The target was the inhibitor of vertebrate lysozyme, a protein from Gammaproteobacteria. Its binding site spanned several loops and a short helix, offering both exposed backbone and side chains.

Target sequence: MNGVSRLLSLALLGAALHWAPAQAEEQPRLFELLGQPGYKATWHAMFKGESDVPKWVSDASGPSSPSTSLSLEGQPYVLANSCKPHDCGNNRLLVAFRGDKSAAYGLQVSLPDEPAEVMQTPSKYATYRWYGEPSRQVRELLMKQLESDPNWK

The starting design, a 71-residue minibinder: SPEETIKEYEANKEEVYKLQKKAYKEQGLEVLSKEEYQKLAKEFIEKYKNLPNFKYILLLFLNPDYFYDLR

Predicted complex (target, then binder):
Amino acid sequence: MNGVSRLLSLALLGAALHWAPAQAEEQPRLFELLGQPGYKATWHAMFKGESDVPKWVSDASGPSSPSTSLSLEGQPYVLANSCKPHDCGNNRLLVAFRGDKSAAYGLQVSLPDEPAEVMQTPSKYATYRWYGEPSRQVRELLMKQLESDPNWK
Amino acid sequence: SPEETIKEYEANKEEVYKLQKKAYKEQGLEVLSKEEYQKLAKEFIEKYKNLPNFKYILLLFLNPDYFYDLR
């Protein structure tokens, strides 16, 4: 009999082994942020003038993790993400919303399916598509978020 | 080791399917049949099992909701 592996145990054992305060709350995911009119409006504005936006991107129809918050040069940002359903290793979207909901910026990261070695050095093969005309500082913010992945080499 | 990772997946593949199905369903996303999902998982394992970061890539495939981390 296999015990619960690290691959599988995080979902099954979290509550049983969790001795941190029970009031920890999950931050909204991208699809939940888009339920708020301000974020929804700037999301749509981010795609203005864009052609051939993948449907999983514009619909925000892929899996996401809880958003985080940070400050860049005194400005608050909400960082969100999404990925292509069942193809998340090759197709990611990182999003930065200004905290005042005045703008949104996106980074779509695409990797080719072949060769398999792409996944060893993804930065060598990645295609980047920018949405919302981010400044250099916002582009650096989103790249840093991508590069925080320990396997992004 | 990749062999141990594959062995753990195979031993638990029914539960893995249920967990990813729950995660997709909770986000209002399309859910694959068990047969299609497990076919994709098998193809994924065969393609990437020899890579040094195989375990990480497999975790992302299985359910990015549990393992996706921008930190």
């Amino acid at each position: 009999m296999n015990g619960v592996s690290r691959l599988l145990s995080l979902a099954l054992l979290g509550a049983a082994l969790h001795w941190a305060p029970a009031q920890a709350e999950e931050q909204p995911r991208l699809f939940e942020l888009l339920g708020q009119p301000g974020y929804k409006a700037t999301w749509h504005a981010m795609f203005k003038g864009e052609s051939d936006v993948p449907k999983w991107v514009s619909d925000a129809s892929g899996p996401s993790s809880p958003s985080t918050s940070l400050s860049l040069e005194g400005q608050p940002y909400v960082l969100a993400n999404s990925c292509k359903p069942h193809d998340c290793g090759n197709n990611r979207l990182l999003v930065a919303f200004r905290g005042d909901k005045s703008a949104a910026y996106g980074l779509q990261v695409s990797l080719p399916d072949e060769p398999a070695e792409v996944m060893q050095t993804p930065s060598k093969y990645a295609t980047y598509r920018w949405y919302g005309e981010p400044s250099r500082q916002v582009r650096e913010l989103l790249m840093k978020q991508l590069e925080s992945d320990p396997n992004w080499k | 080791s990749p062999e141990e990772t594959i062995k753990e997946y195979e031993a638990n593949k029914e539960e893995v399917y249920k967990l990813q199905k729950k995660a997709y369903k909770e986000q209002g996303l399309e859910v694959l049949s068990k047969e299609e999902y497990q076919k994709l998982a098998k193809e994924f394992i065969e393609k990437y099992k020899n890579l040094p970061n195989f375990k990480y890539i497999l975790l992302l495939f299985l359910n990015p909701d549990y393992f996706y981390d921008l930190r």

At the outset, the binder lay against target S61 to S64, P85 and H86, and also reached D113 to Q120 and the tail around D149. Every structure here was computed, and every change in affinity was an estimate rather than a measurement. Each variant was made from the best design so far and compared with it.

## K42E in helix 2

Swapping the binder's K42 for glutamate produced a large increase in predicted affinity. Neither side chain held a steady contact with the target, but the pose shifted: binder Y37 now met target H86, while binder K47 and L51 gained target A116 and E117, respectively. The charge reversal may have acted indirectly, though the contacts did not reveal how. K42E was carried forward.

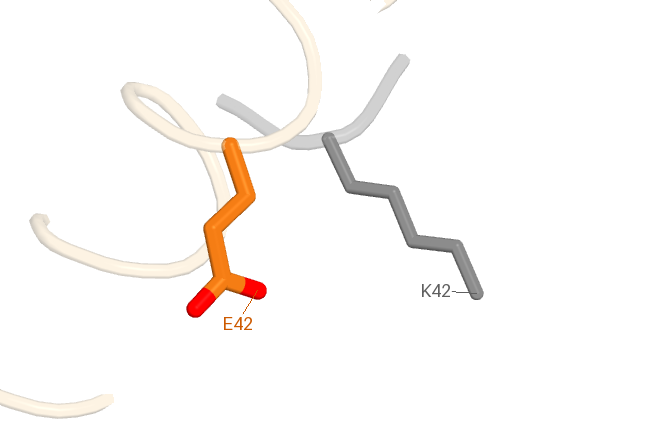
K42E, with the old side chain gray and the new one orange; target residues, blue in close-ups, were too distant to draw here. These views use one predicted model apiece and draw its polar contacts as dashes; the description keeps to bonds found in a majority of the models.

## L29Y after helix 1

With L29Y, predicted affinity decreased sharply. The binder's leucine had rested against target S61, G62 and P63, whereas tyrosine kept only S61, and binder Y37 and L40 lost target H86. The ring was probably too bulky for this spot, and leucine stayed.

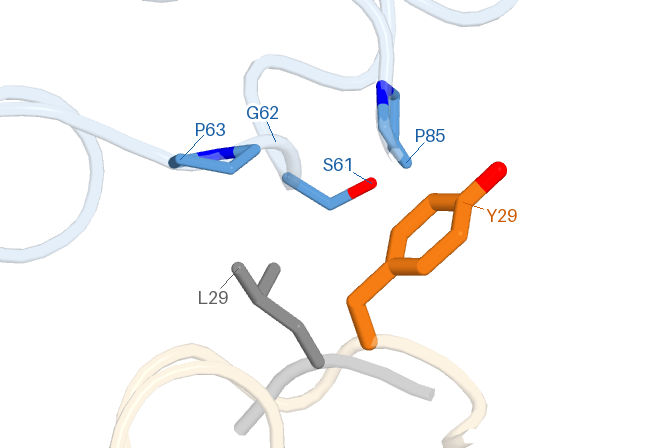
L29Y beside target S61, G62, P63 and P85.

## Y56F in helix 3

Y56F caused a large decrease in predicted affinity and was dropped. The binder's tyrosine had hydrogen-bonded to target D149 and lain against P150 and N151. Phenylalanine retained only N151, and the pose moved. Since these side chains differ by just a hydroxyl, that hydrogen bond likely helped position the binder.

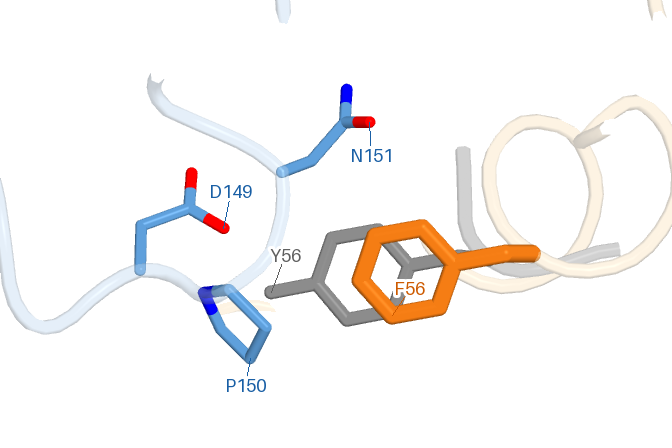
Y56F with target D149, P150 and N151.

## P64L after helix 3

Predicted affinity fell steeply with P64L, so proline remained. Binder P64 had touched target P63, but the variant could not be placed reliably. Proline restricts the backbone, and the larger, more flexible leucine may have disturbed the loop's shape.

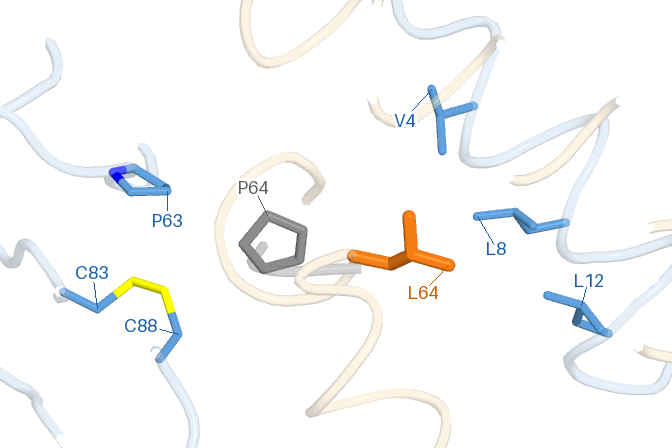
P64L near target L8, L12, P63, C83 and C88.

## Q27K in helix 1

The Q27K swap greatly decreased predicted affinity and was set aside. Binder Q27 had nestled against target R29 and F31 and hydrogen-bonded to S64, including its backbone. With lysine, the pose was uncertain. Glutamine's amide can both donate and accept hydrogen bonds, a versatility that lysine lacks and this site may have needed.

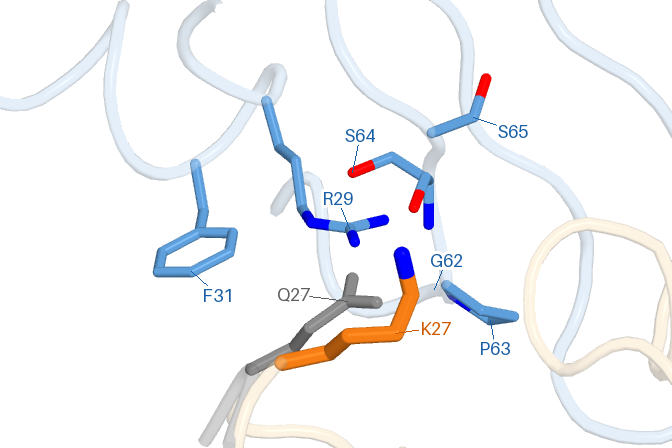
Q27K laid onto the earlier design's pose, with target R29, F31 and S64.

## L51T after helix 2

L51T brought a large decrease in predicted affinity. The binder's leucine had spanned target A116, E117 and Q120, while threonine reached only A116. Binder K47 also lost its salt bridge to target E114. Threonine was probably too short and polar to cover this helix, and leucine was kept.

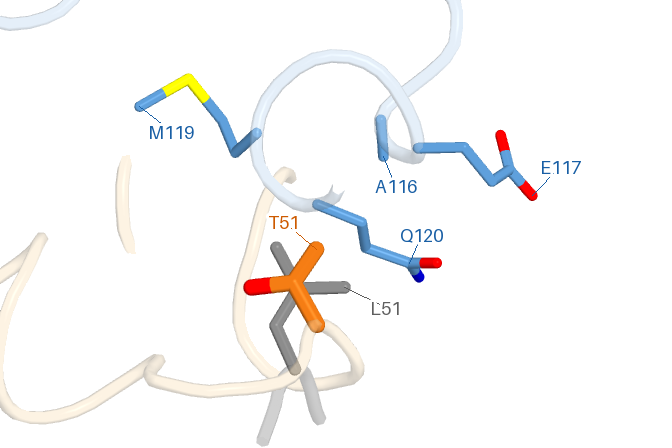
L51T against target A116, E117, M119 and Q120.

## Q27Y in helix 1

When binder Q27 became tyrosine, predicted affinity decreased greatly, and glutamine stayed. No dependable pose emerged to show new contacts. Together with the lysine result, this suggested that a compact, neutral amide suited target S64 better than either a charge or a ring.

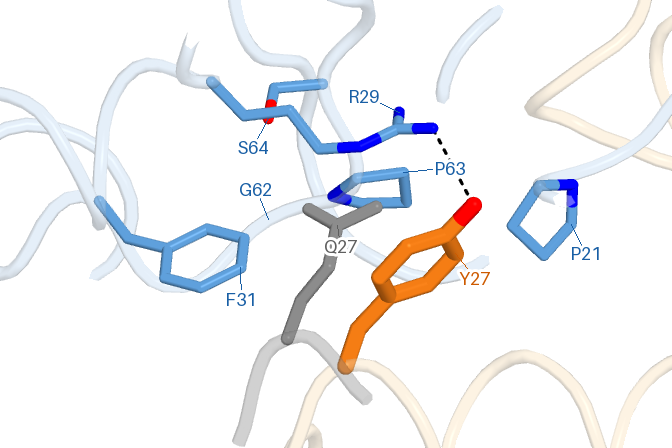
Q27Y among target R29, F31, P63 and S64.

## L29R after helix 1

A steep decrease in predicted affinity followed L29R, which was discarded. The binder's placement became unclear, leaving arginine's contacts unknown. Arginine and tyrosine are both larger and more polar than leucine, so target S61 to P63 seemed to prefer a modest hydrophobic partner.

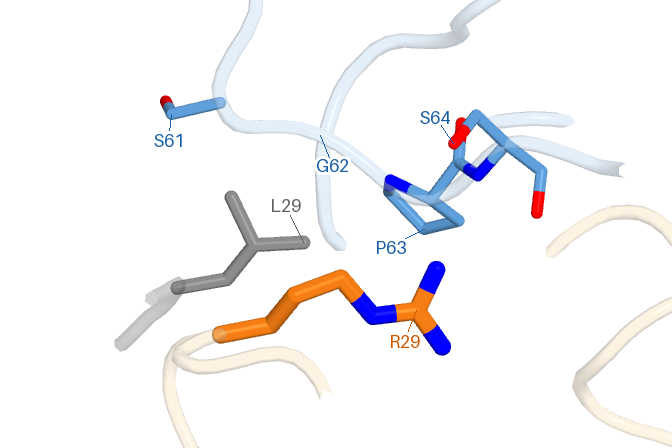
L29R alongside target S61 through S64.

## K47R in helix 2

K47R decreased predicted affinity, and lysine was retained. Both binder side chains hydrogen-bonded to the backbone of target D113. However, arginine merely touched target E114, where lysine had formed a salt bridge, and it lost A116. Geometry apparently mattered as well as charge.

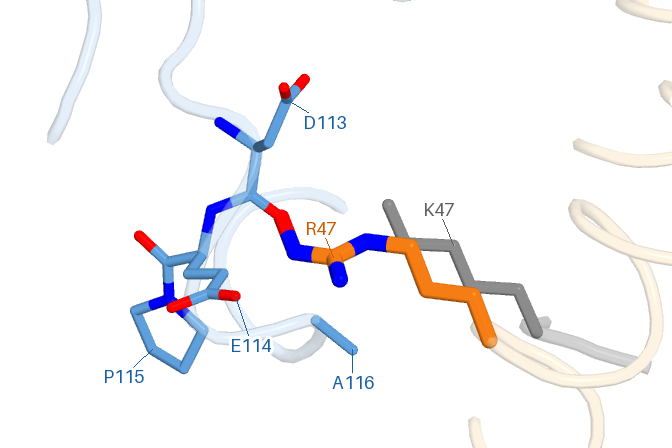
K47R with target D113, E114, P115 and A116.

## L59M in helix 3

Predicted affinity decreased with L59M, which was not kept. The binder's leucine had only grazed target L8 and S9. Methionine settled against S9, but the pose changed and binder F67 lost target C88. The closer local fit may have come at a cost elsewhere.

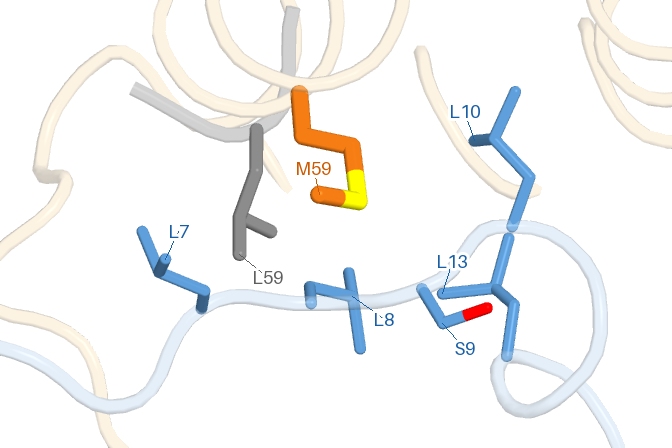
L59M near target L8, S9 and L13.

## Y66K after helix 3

Y66K increased predicted affinity. The binder's tyrosine had made no lasting target contact, and lysine only brushed target A15, A16, H18 and S65. Elsewhere, binder E8 gained target L8, binder D65 formed a backbone hydrogen bond to target S65, and binder D69 met target P66, although binder L70 lost target P150. The benefit plausibly came from the surrounding loop settling differently. Y66K joined K42E in the best design so far.

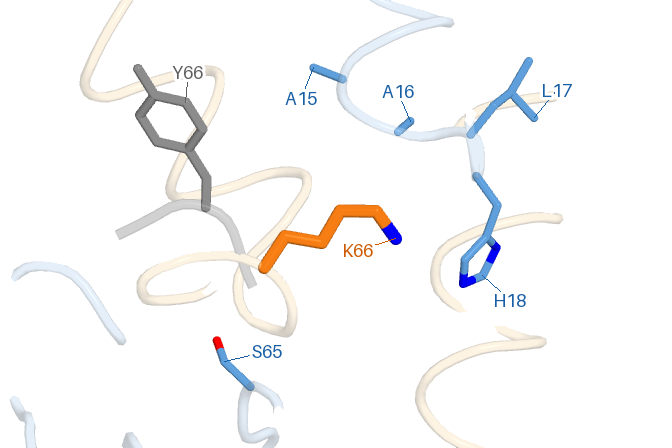
Y66K with target A15, A16, H18 and S65.

## N63W after helix 3

Replacing binder N63 with tryptophan sharply decreased predicted affinity, so asparagine stayed. Its hydrogen bond to the backbone of target A16 gave way to glancing contact with L12 and L13. As the pose shifted, binder N53 gained a hydrogen bond to target Q120, but binder Q27, L51 and F67 lost contacts. The large ring probably displaced the binder.

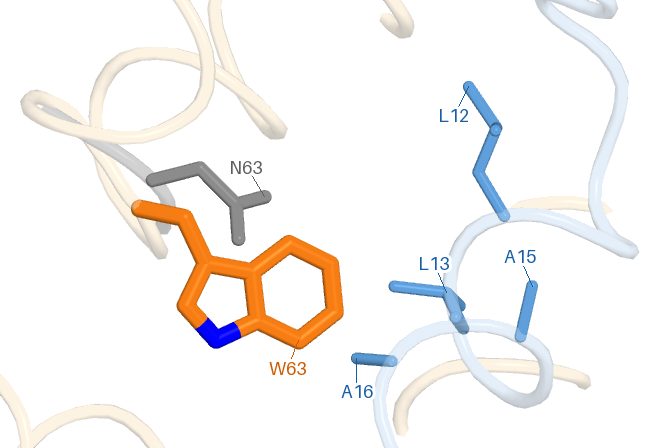
N63W beside target L12, L13, A15 and A16.

## D65P after helix 3

For D65P, the decrease in predicted affinity was large, and the swap was dropped. Binder D65 had made backbone hydrogen bonds to target R29 and S65, whereas the variant had no trustworthy pose. Proline lacks a backbone NH and constrains the chain, and either feature could have disrupted that pairing.

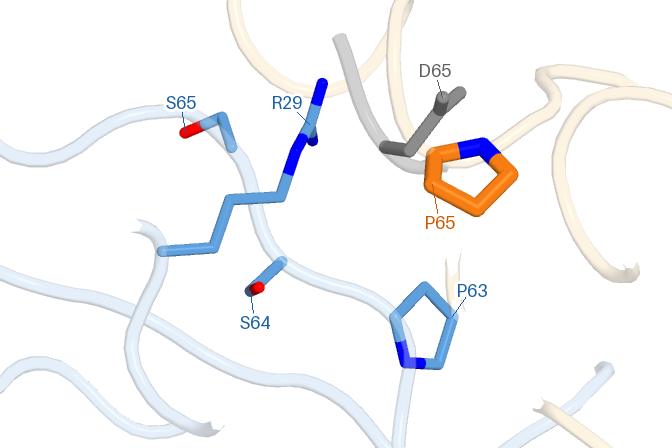
D65P near target R29, P63, S64 and S65.

## Y24S in helix 1

Y24S sent predicted affinity steeply down and was discarded. The binder's tyrosine had lain against target P63 and H86 and hydrogen-bonded to the H86 backbone. With serine, the pose was unresolved. Serine kept a hydroxyl but presumably lacked the reach and surface to bridge those loops.

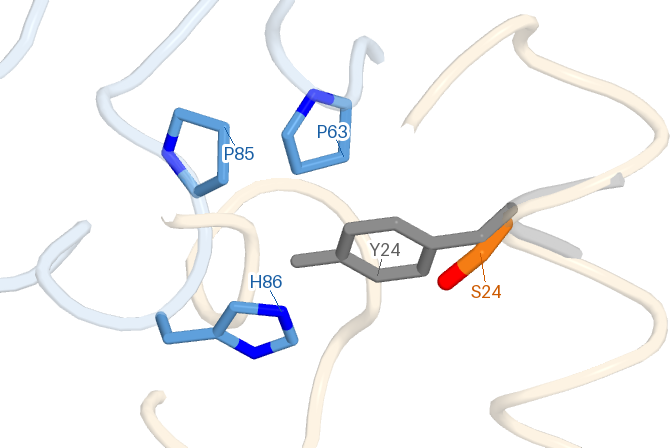
Y24S laid onto the earlier design's pose, with target P63, P85 and H86.

## K47H in helix 2

Predicted affinity decreased greatly with K47H, so lysine remained. In the best design so far, binder K47 formed salt bridges with target D113 and E114, while the histidine variant could not be positioned with confidence. Shorter and mostly uncharged at neutral pH, histidine likely matched this acidic patch poorly.

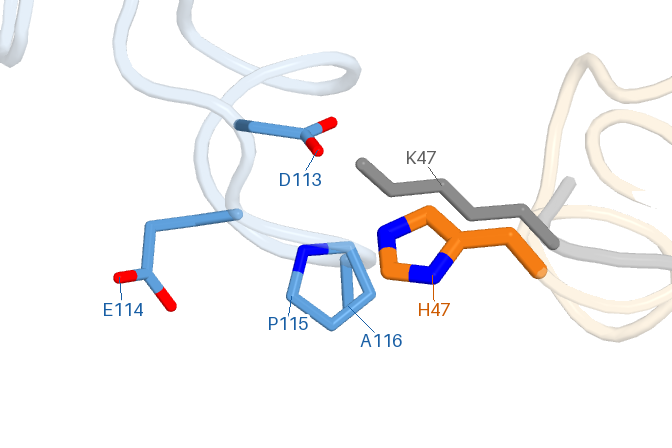
K47H beside target D113 through A116.

## Y48Q in helix 2

Y48Q led to a large decrease in predicted affinity and was set aside. The binder's ring had covered target A116 and M119, and glutamine left the pose in doubt. A polar amide was probably a poor substitute against these nonpolar side chains.

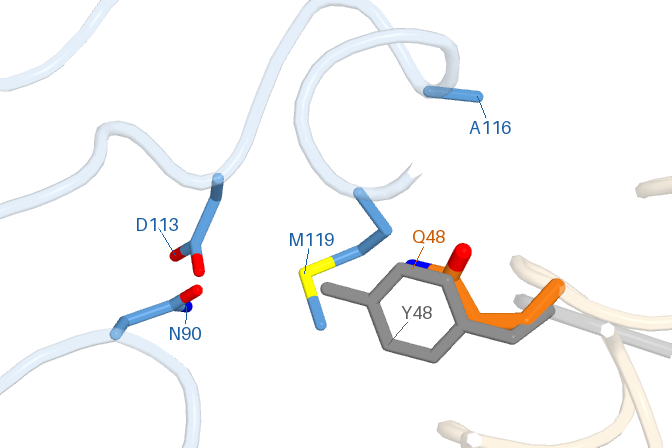
Y48Q with target N90, D113, A116 and M119.

## The resulting design

The best design overall carried K42E and Y66K, with a confidently modelled interface and a large increase in predicted affinity over the start.

Its sequence: SPEETIKEYEANKEEVYKLQKKAYKEQGLEVLSKEEYQKLAEEFIEKYKNLPNFKYILLLFLNPDKFYDLR

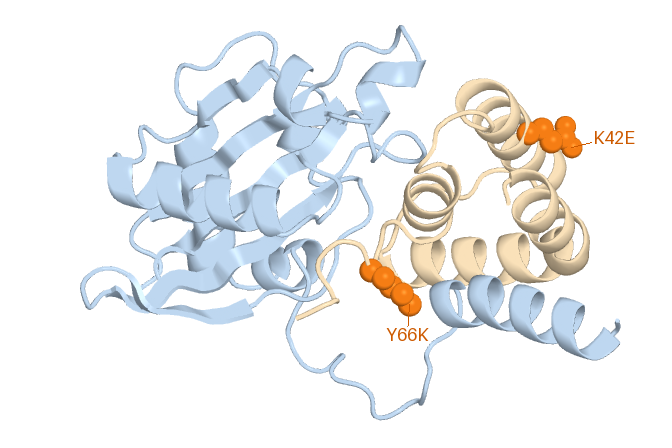
The whole final complex, with the target pale blue, the binder pale orange, and the K42E and Y66K side chains as orange spheres.

So what did this target want from a binder? At the target loops around P63 and H86, the predictions favored a long aromatic side chain at binder Y24, a neutral amide at Q27 and a medium-sized hydrophobe at L29. Against the target helix from A116 to Q120, they favored nonpolar coverage from binder Y48 and L51, with binder K47 meeting the adjacent acidic pair. They also favored binder Y56's hydroxyl for target D149, leucine over methionine at binder position 59, and a binder loop that kept N63's small amide, P64's rigid ring and D65's backbone hydrogen bonds.

The swaps to avoid, by these predictions, were those that enlarged, shortened or chemically altered side chains already engaged with the target, even conservatively. Both increases in predicted affinity came at positions without steady target contact, and both were accompanied by new contacts elsewhere.